Designing a minibinder against a GntR-type protein

The target is an HTH gntR-type domain-containing protein from Bacillales, and the sequence used here may be only one domain of it.

Target sequence: MNSKKDQSKTLQDQVYEYLHEKIVSGNINPGQRIVEKQISQETGVSRSPIREAIRRLNSDGLVSVSPRGGVRVYRPTFSDFNYLYECRMSLEPTAAYYAALRFDIKRRDHLSNVVDEMNLMVREKDIKRLKKLSTQFHYLIVEGSGNPYLMKMMNQLYSLISFYRNAVLNIPMRLEEGAEEHLAIWQAIQARDGKTAEELMKTHIQRDFQFYQSIYSGVTDKTEGLNE

The starting binder is a 92-residue design with three helices: DKEKEREEFYEEFLELVKKFAEKFKELDEKDEDDDDDDDDDDDHEEELYEMDEELFEQVYEELRNLFKKFPGFSESEFESFYQLLLFLAQQR

Here is the predicted structure of the unmutated complex.
């Protein structure tokens, strides 16, 4: 909650950032209830700014409000996961194409350092750090594409991407394959080969999607009888 | 033997998913049914919160008990399965 921007922040902004961080990080779980009285006790803020913060979180898609007024952290669905990956498969390969054409040497060196650190973290099995580096890898490519509309669209999705990554889980079965795929994308960007960077990024996202989809389908097949 | 043990774990895990899917559904129905439009009571909101927290704690504890029966799994794997259980059990 604290930052050097606090002098200009309203109480609503402070509560919004407090809740946003807890939700996106998984410190408040999907489906957990958010109670105004409890938030007021935790923050010392009255209920009116808290209600405003909750309205903003609802508009962002991070909380849901029931017809009767109860507030819960949004429950991700497999359909939402599918929709999010459709966006990623369209936008991020395009960003990789233009990053290969537009990265300056400073950006390429930065991405190279991220790739090197990811490879080290695979060997050390540091999953938490790997998730952070993976997010940074993808973000740097979108940023270096030089297209502010790609950045704007991805920024709107970033909270949801982080939320779903924490909520859907982290099964480490693709650590070495993922590192190899990141390295290959980097190499295509270093070579200024936009078409190869685009194809490798698409394949990378597609493999992640197929991996998670196969896990979900296996469980869904075994639980399908319950819902009917 | 190791493969058989893993299969037994996944079978029991899926039973937990089924169990808690019903419990989350029941909690959602109670949340909607108990609000007959006169409920501005802070005590009611706190009561609903406590019921939620009991359910989340039950999920955690029963998954922990399952992991005790299959001690080949790491703590990081426990956290991953906990998030997966919550995700699967709350699908509608």
């Amino acid at each position: 909650m604290n930052s050097k921007k606090d002098q200009s922040k309203t109480l609503q902004d402070q509560v919004y950032e407090y809740l946003h961080e807890k939700i996106v990080s998984g410190n408040i779980n999907p489906g957990q209830r958010i109670v105004e009285k409890q938030i007021s006790q935790e923050t010392g803020v009255s209920r009116s700014p808290i209600r405003e913060a909750i309205r903003r979180l609802n508009s962002d898609g991070l909380v849901s409000v029931s017809p009767r007024g109860g507030v819960r952290v949004y429950r991700p669905t497999f359909s939402d996961f599918n929709y999010l990956y459709e966006c990623r498969m369209s936008l991020e390969p395009t960003a990789a194409y233009y990053a290969a054409l537009r990265f300056d040497i400073k950006r390429r060196d930065h991405l190279s350092n991220v790739v090197d650190e990811m490879n080290l973290m695979v060997r050390e099995k540091d999953i938490k750090r790997l998730k952070k580096l993976s997010t940074q890898f993808h973000y740097l490519i979108v940023e270096g594409s030089g297209n502010p509309y790609l950045m704007k669209m991805m920024n709107q999705l970033y909270s949801l991407i982080s939320f779903y990554r924490n909520a859907v889980l982290n099964i480490p079965m693709r650590l070495e394959e993922g590192a190899e795929e990141h390295l290959a994308i980097w190499q295509a960007i270093q070579a200024r080969d936009g078409k190869t960077a685009e194809e490798l990024m698409k394949t990378h996202i597609q493999r992640d999607f197929q991996f998670y989809q196969s896990i979900y389908s296996g469980v869904t097949d075994k639980t399908e009888g319950l819902n009917e | 033997d190791k493969e058989k043990e893993r299969e037994e774990f996944y079978e029991e895990f899926l039973e937990l998913v089924k169990k808690f899917a019903e419990k989350f559904k029941e909690l959602d129905e109670k949340d909607e049914d108990d609000d007959d439009d006169d409920d501005d009571d802070d005590d009611h909101e706190e009561e609903l919160y406590e019921m939620d927290e009991e359910l989340f704690e039950q999920v955690y504890e029963e998954l922990r008990n399952l992991f005790k029966k299959f001690p080949g799994f790491s703590e990081s794997e426990f956290e991953s399965f906990y998030q997966l259980l919550l995700f699967l059990a709350q699908q509608r």

The site on the target includes a loop from Asn29 to Arg33, nearby Val35, Lys37, Gln38, Arg47, Arg68 and Arg72, and a stretch from Arg75 to Phe78 neighboring Tyr164 and Tyr216. Every structure here is a model, and every binding outcome is a prediction drawn from such models rather than a measurement.

Each candidate is made from the incumbent, the best design so far, and compared with it. Residues belong to the binder unless identified as the target's.

Problem 1. Glu11 has no steady target contact, Glu32 hydrogen-bonds to the backbone of target Arg68, and Phe87 nestles among target Pro76, Thr77, Phe78, Val168 and Tyr216. What does E11P+E32D+F87L do?

Solution. It is strongly disfavored by the calculation, and no reliable complex emerges. Proline may disrupt the first helix, and leucine may underfill the space around Phe87, but these effects cannot be separated.

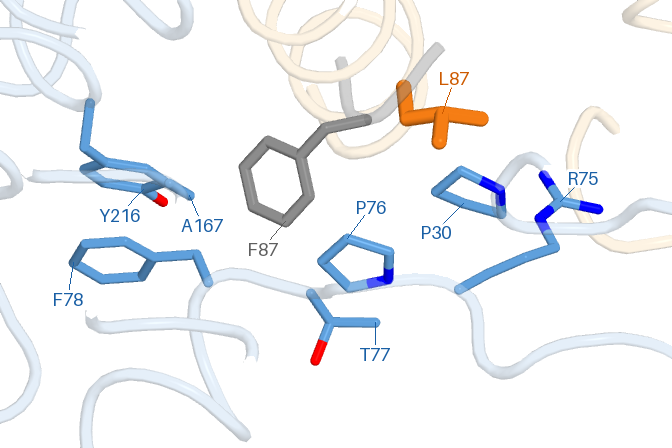
F87L is shown near target Pro76, Phe78 and Tyr216, with the old side chain gray, the new one orange and target residues blue. The close-ups each come from a single predicted structure, whose polar contacts are dashed; the description keeps to bonds found in a majority of the models.

Problem 2. Asp52, in the second helix, forms salt bridges with target Arg33 and Arg72. Gln90, in the third, hydrogen-bonds to target Arg75 and the backbone of target Pro30. How does D52Q+Q90Y fare?

Solution. The pair is predicted to be neutral. Gln52 trades the salt bridges for hydrogen bonds to the backbone of target Gly31 and Arg33. Tyr90 keeps the bond to target Pro30 and lies against that residue, Gly31 and Arg75. Added packing may offset lost charge pairing.

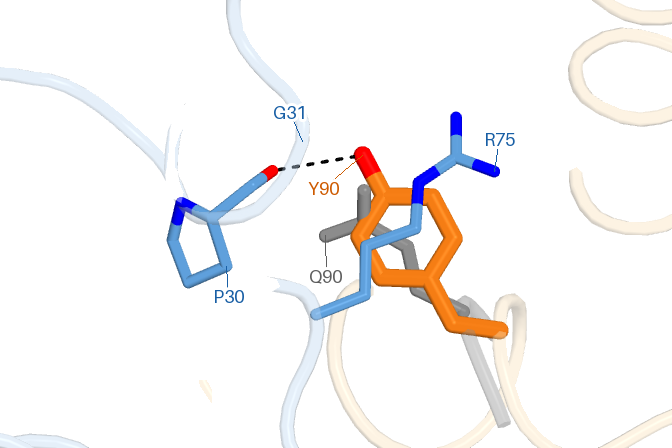
Q90Y is shown with target Pro30, Gly31 and Arg75.

Problem 3. Asp42 touches target Lys37 and pairs with target Arg47, while His44 and Glu77 have no steady partners on the target. What follows from D42E+H44L+E77Y?

Solution. This candidate is predicted to be beneficial and becomes the incumbent, carrying all three substitutions forward. Glu42 keeps the salt bridge, Leu44 stays off the interface, and Tyr77 reaches target Ile127 and Pro172. That nonpolar contact could help, as could the greater helix preference of glutamate and leucine. Elsewhere, Glu32 loses its bond to target Arg68.

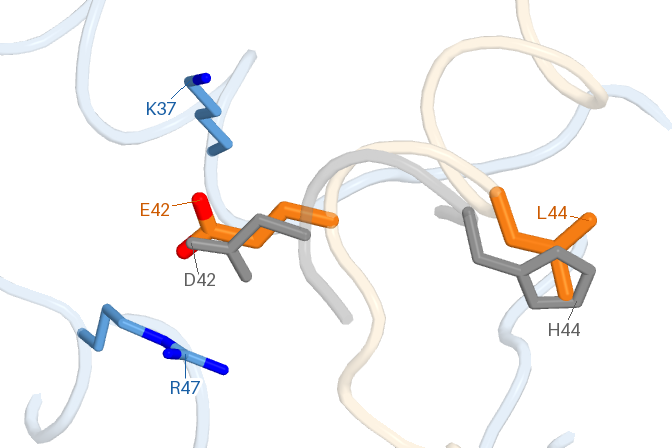
D42E and H44L are shown with target Lys37 and Arg47.

Problem 4. Asp52 still pairs with target Arg33 and Arg72, and Gln90 still bonds to target Pro30 and Arg75. What does D52Q+Q90Y do in this background?

Solution. The calculation again finds no appreciable change, and the incumbent stays. Both new residues repeat their earlier contacts, while Glu45 gains a salt bridge with target Arg33. Position 52 apparently can do without its charge, at least alongside Tyr90.

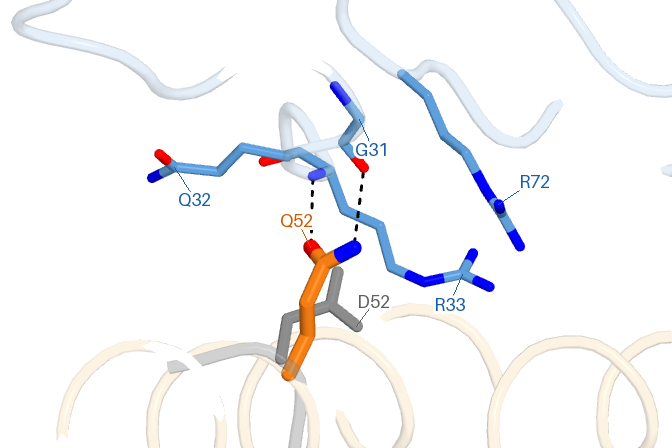
D52Q is shown with target Gly31, Gln32, Arg33 and Arg72.

Problem 5. In the third helix, Ser80 hydrogen-bonds to the backbone of target Asn170, and Leu84 rests against target Ile215 and Tyr216. What is expected of S80T+L84W?

Solution. It is predicted to be very harmful, leaving the binder without a dependable placement. Both side chains grow, so crowding is plausible, though threonine's branching could also strain the helix.

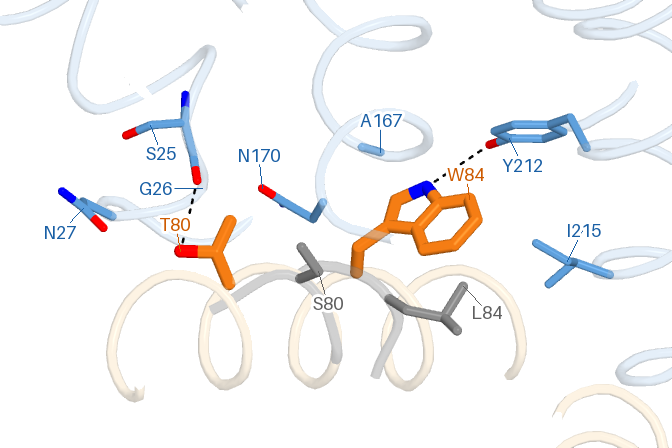
L84W and S80T are shown near target Ala167, Asn170, Tyr212 and Ile215.

Problem 6. Asp28, in the first helix, forms salt bridges with target Arg72 and Arg75. Glu32 now has no steady contact. How does D28H+E32Q compare?

Solution. The calculation strongly disfavors it and cannot place the binder with confidence. Both substitutions remove negative charge near an arginine-rich surface. Asp28's direct pairing makes it the likelier source of the loss, although it is not tested alone.

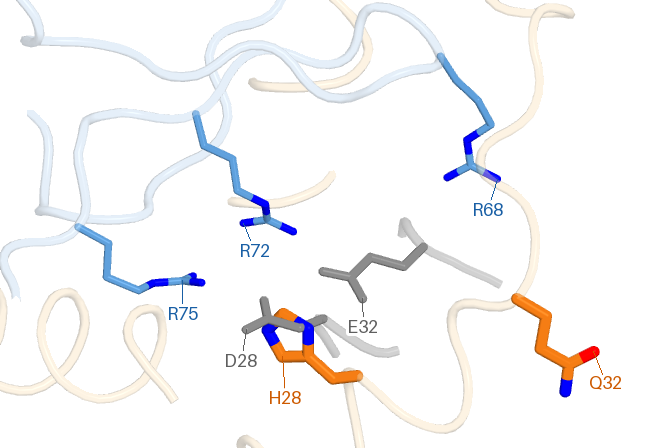
D28H and E32Q, overlaid on the incumbent's pose, are shown with target Arg68, Arg72 and Arg75.

Problem 7. Asp31 pairs with target Arg33 and Arg72, Tyr49 covers target Arg33, Val35 and Gln38, and Tyr77 touches target Ile127 and Pro172. What does D31W+Y49W+Y77I do?

Solution. The predicted effect is severely deleterious. Trp31 lies against the same arginines but cannot form salt bridges, Trp49 keeps the tyrosine's partners, and Ile77 loses contact. Bulk seems a poor replacement for charge at position 31, though the other substitutions may contribute.

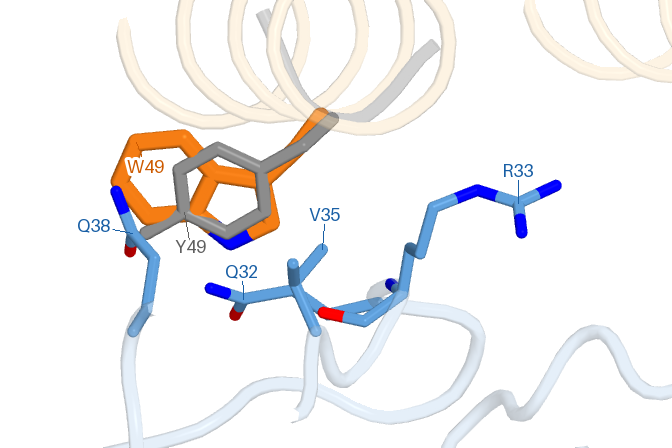
Y49W is shown with target Gln32, Arg33, Val35 and Gln38.

Problem 8. Lys30 makes no steady contact, Leu86 leans on target Asn29, and Phe87 occupies its pocket beside target Pro76, Thr77 and Phe78. What comes of K30V+L86F+F87Y?

Solution. This set is heavily disfavored by the calculation. Val30 remains out of contact, and Phe86 adds target Pro30. Tyr87 hydrogen-bonds to target Tyr212 and meets Tyr164, but leaves Thr77, Phe78 and Tyr216. Its hydroxyl may pull the ring out of its seat, a cost the new bond need not repay.

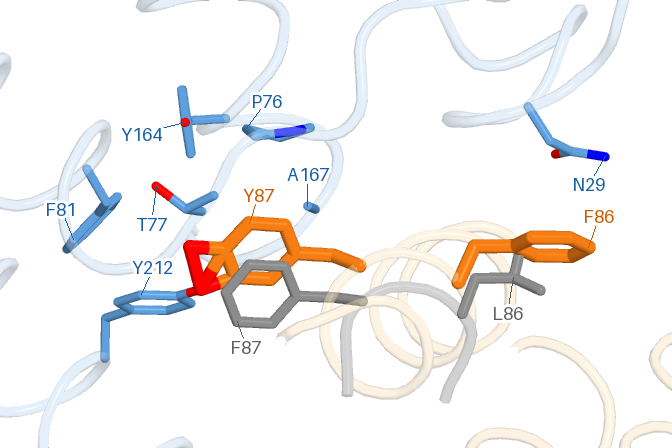
F87Y and L86F are shown near target Asn29, Pro76, Tyr164 and Tyr212.

Problem 9. Leu48 lies against target Arg33, and Leu86 against target Asn29. How does L48D+L86K fare?

Solution. It is predicted to be highly harmful. Asp48 pairs with target Arg72, and Lys86 hydrogen-bonds to target Asn29 and the Gly26 backbone. However, the binder shifts, and Asp28, Asp31 and Glu42 each lose a salt bridge. The new polar contacts appear to come at the expense of established ones.

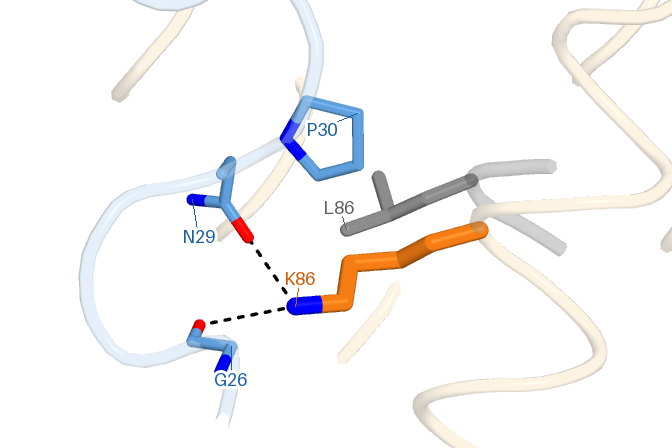
L86K is shown with target Gly26, Asn29 and Pro30.

Problem 10. Tyr10 touches target Leu226. Gln91 hydrogen-bonds to the backbone of target Pro76 and Phe78 and rests against the latter. What does Y10F+Q91N do?

Solution. The pair is predicted to be harmless but no improvement, so it is not kept. Phe10 loses its contact, and the shorter Asn91 retains only the bond to target Pro76. The lost contacts may be minor, or offset by Leu88 newly meeting target Val219.

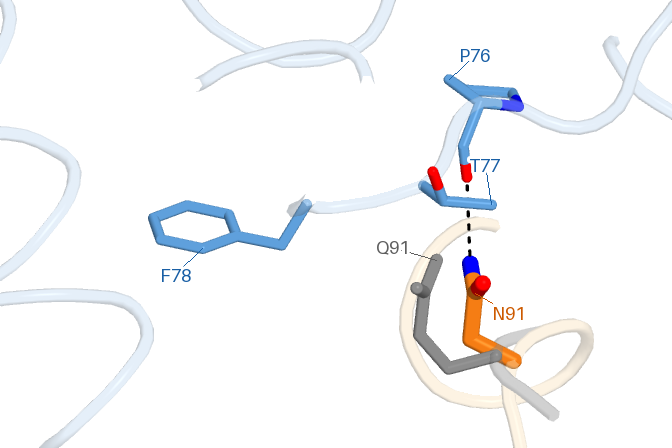
Q91N is shown with target Pro76, Thr77 and Phe78.

Problem 11. Tyr77 contacts target Ile127 and Pro172, Gln90 bonds to target Pro30 and Arg75, and Gln91 bonds to target Pro76 and Phe78. What is the result of Y77E+Q90Y+Q91N?

Solution. The prediction is neutral, leaving the incumbent in place. Glu77 only grazes target Ile127, while Tyr90 and Asn91 behave as before. Tyr77 therefore seems dispensable here, which cautions against crediting it alone for the earlier gain.

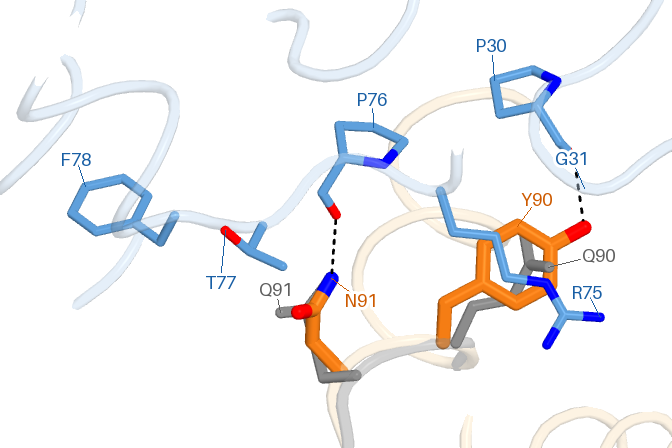
Q90Y and Q91N are shown near target Pro30, Arg75, Pro76 and Phe78.

Problem 12. Phe24, in the first helix, has no steady target contact, and Gln90 bonds to target Pro30 and Arg75. How does F24K+Q90Y compare?

Solution. It is predicted to be helpful, and both substitutions enter the new incumbent. Tyr90 makes its familiar contacts. Lys24 hydrogen-bonds to the backbone of target Gly31, despite sitting near the like charges of target Arg33, Arg72 and Arg75. Leu27 and Asp28 newly engage target Arg33, while Asp52 loses target Arg72. Because earlier candidates with Tyr90 were neutral, Lys24 may be what draws the first helix into a better fit, though it is never tested alone.

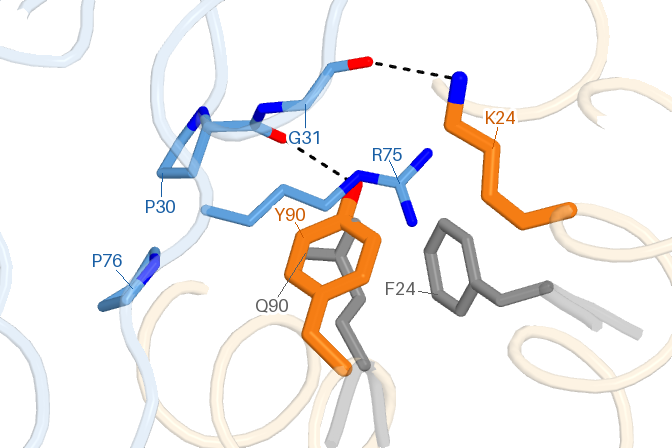
Q90Y and F24K are shown near target Pro30, Gly31, Arg75 and Pro76.

Problem 13. Leu27 makes a backbone hydrogen bond with target Arg33, Glu45 brushes target Arg33, Val35, Gly69 and Gly70, and Leu48 lies against target Arg33. What does L27I+E45Q+L48D do?

Solution. The calculation disfavors it by a wide margin. The binder shifts, Ile27 and Asp48 have no steady contact, Gln45 only skims target Arg68, and Lys24 loses its hydrogen bond. Both candidates containing Asp48 move the binder, suggesting that leucine's packing helps hold the pose.

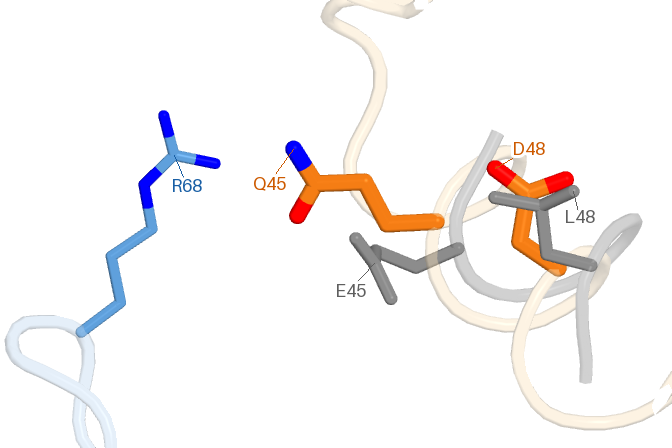
E45Q and L48D are shown near target Arg68, with the incumbent overlaid on the candidate's pose.

Problem 14. Arg6 and Phe81 have no steady target partners, while Gln91 bonds to the backbone of target Pro76 and Phe78. What follows from R6F+F81H+Q91L?

Solution. It is predicted to be strongly deleterious, with no trustworthy complex. Unlike the tolerated asparagine, Leu91 has no side-chain amide for hydrogen bonding, which may explain the loss. The other substitutions could also disturb the binder's own fold.

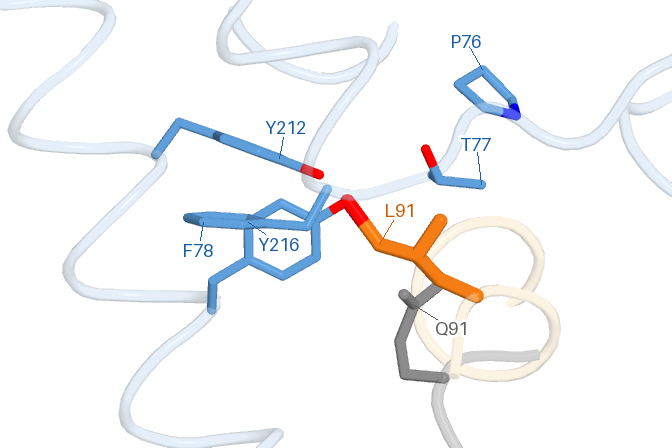
Q91L is shown with target Pro76, Thr77, Phe78, Tyr212 and Tyr216.

Problem 15. Asp34, in a loop, lightly contacts target Arg68, and Asp52 pairs with target Arg33. Phe87 sits among target Pro76, Thr77, Phe78, Tyr164 and Tyr216. How does D34G+D52Q+F87H fare?

Solution. The calculation sharply disfavors it, and the binder's placement becomes uncertain. Gln52 was tolerated earlier, so suspicion falls more on the smaller, polar His87. Every candidate replacing Phe87 fares much worse, although each carries other substitutions too.

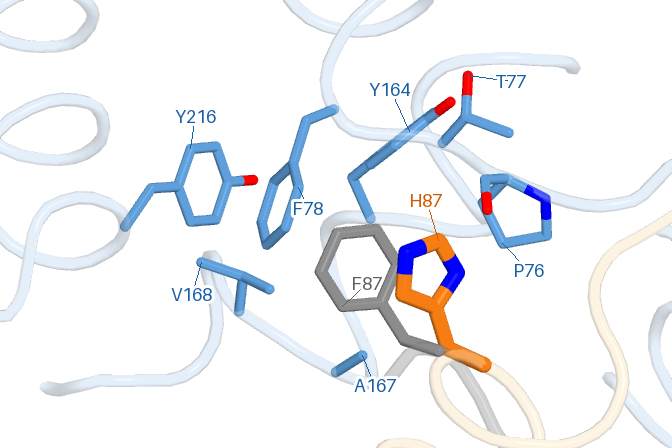
F87H, overlaid on the incumbent's pose, is shown near target Pro76, Phe78, Tyr164 and Tyr216.

Problem 16. Tyr49 covers target Arg33, Val35 and Gln38, Phe56 lies along target Asn29, Gly31 and Gln32, and Leu84 just reaches target Ala167. What does Y49L+F56T+L84T do?

Solution. A large harmful effect is predicted. Leu49 loses target Gln38, Thr56 keeps only a faint touch on target Asn29, and Thr84 meets target Ile171. The binder shifts, and Lys24 and Leu27 lose their hydrogen bonds. Removing both rings probably leaves too little surface against the target's loop.

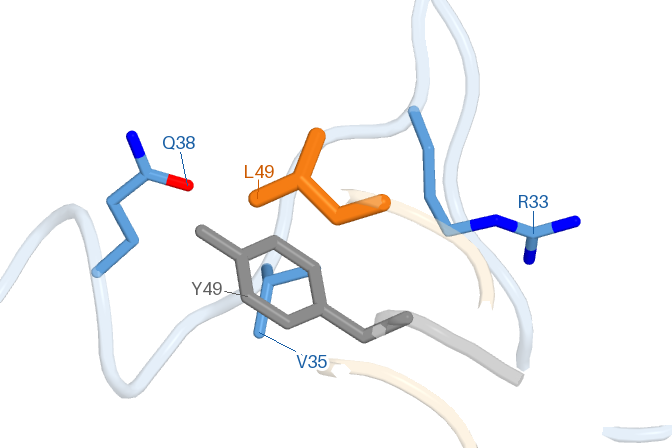
Y49L is shown with target Arg33, Val35 and Gln38.

The best design overall is the candidate from Problem 12, which carries F24K+D42E+H44L+E77Y+Q90Y. The calculation favors it greatly over the start and models its interface confidently.

Final sequence: DKEKEREEFYEEFLELVKKFAEKKKELDEKDEDDDDDDDDDEDLEEELYEMDEELFEQVYEELRNLFKKFPGFSESYFESFYQLLLFLAYQR

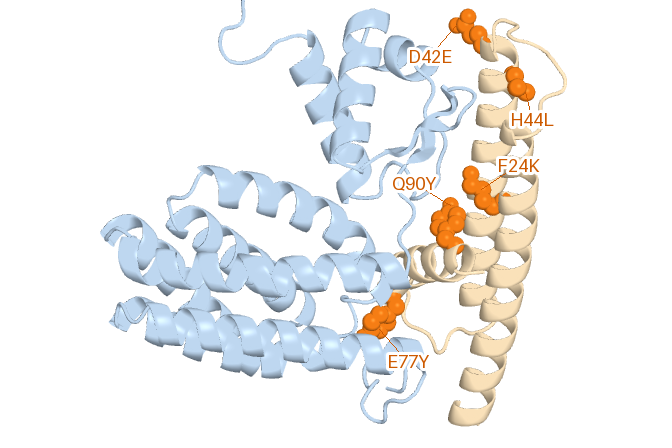
The final complex is shown with the target pale blue, the binder pale orange and the side chains that differ from the start as orange spheres.

What this target wants must be inferred from substitutions made in groups. The predictions favor acidic residues at binder positions 28 and 31, facing target Arg33, Arg72 and Arg75, and retain acids at 42 and 46 for target Arg47 and Lys37. Position 52 accepts aspartate or, alongside Tyr90, glutamine. Around the target's loop from Asn29 to Arg33, they favor packing by Leu48, Tyr49, Phe56 and Leu86, with Lys24 and Tyr90 together bonding to its backbone. They favor phenylalanine at 87 for the pocket beside target Phe78 and Tyr216, and an amide at 91 for the neighboring backbone. They argue against replacing Phe87, removing the acids at 28 and 31, putting aspartate at 48, enlarging positions 80 and 84 together, or shrinking the rings at 49 and 56.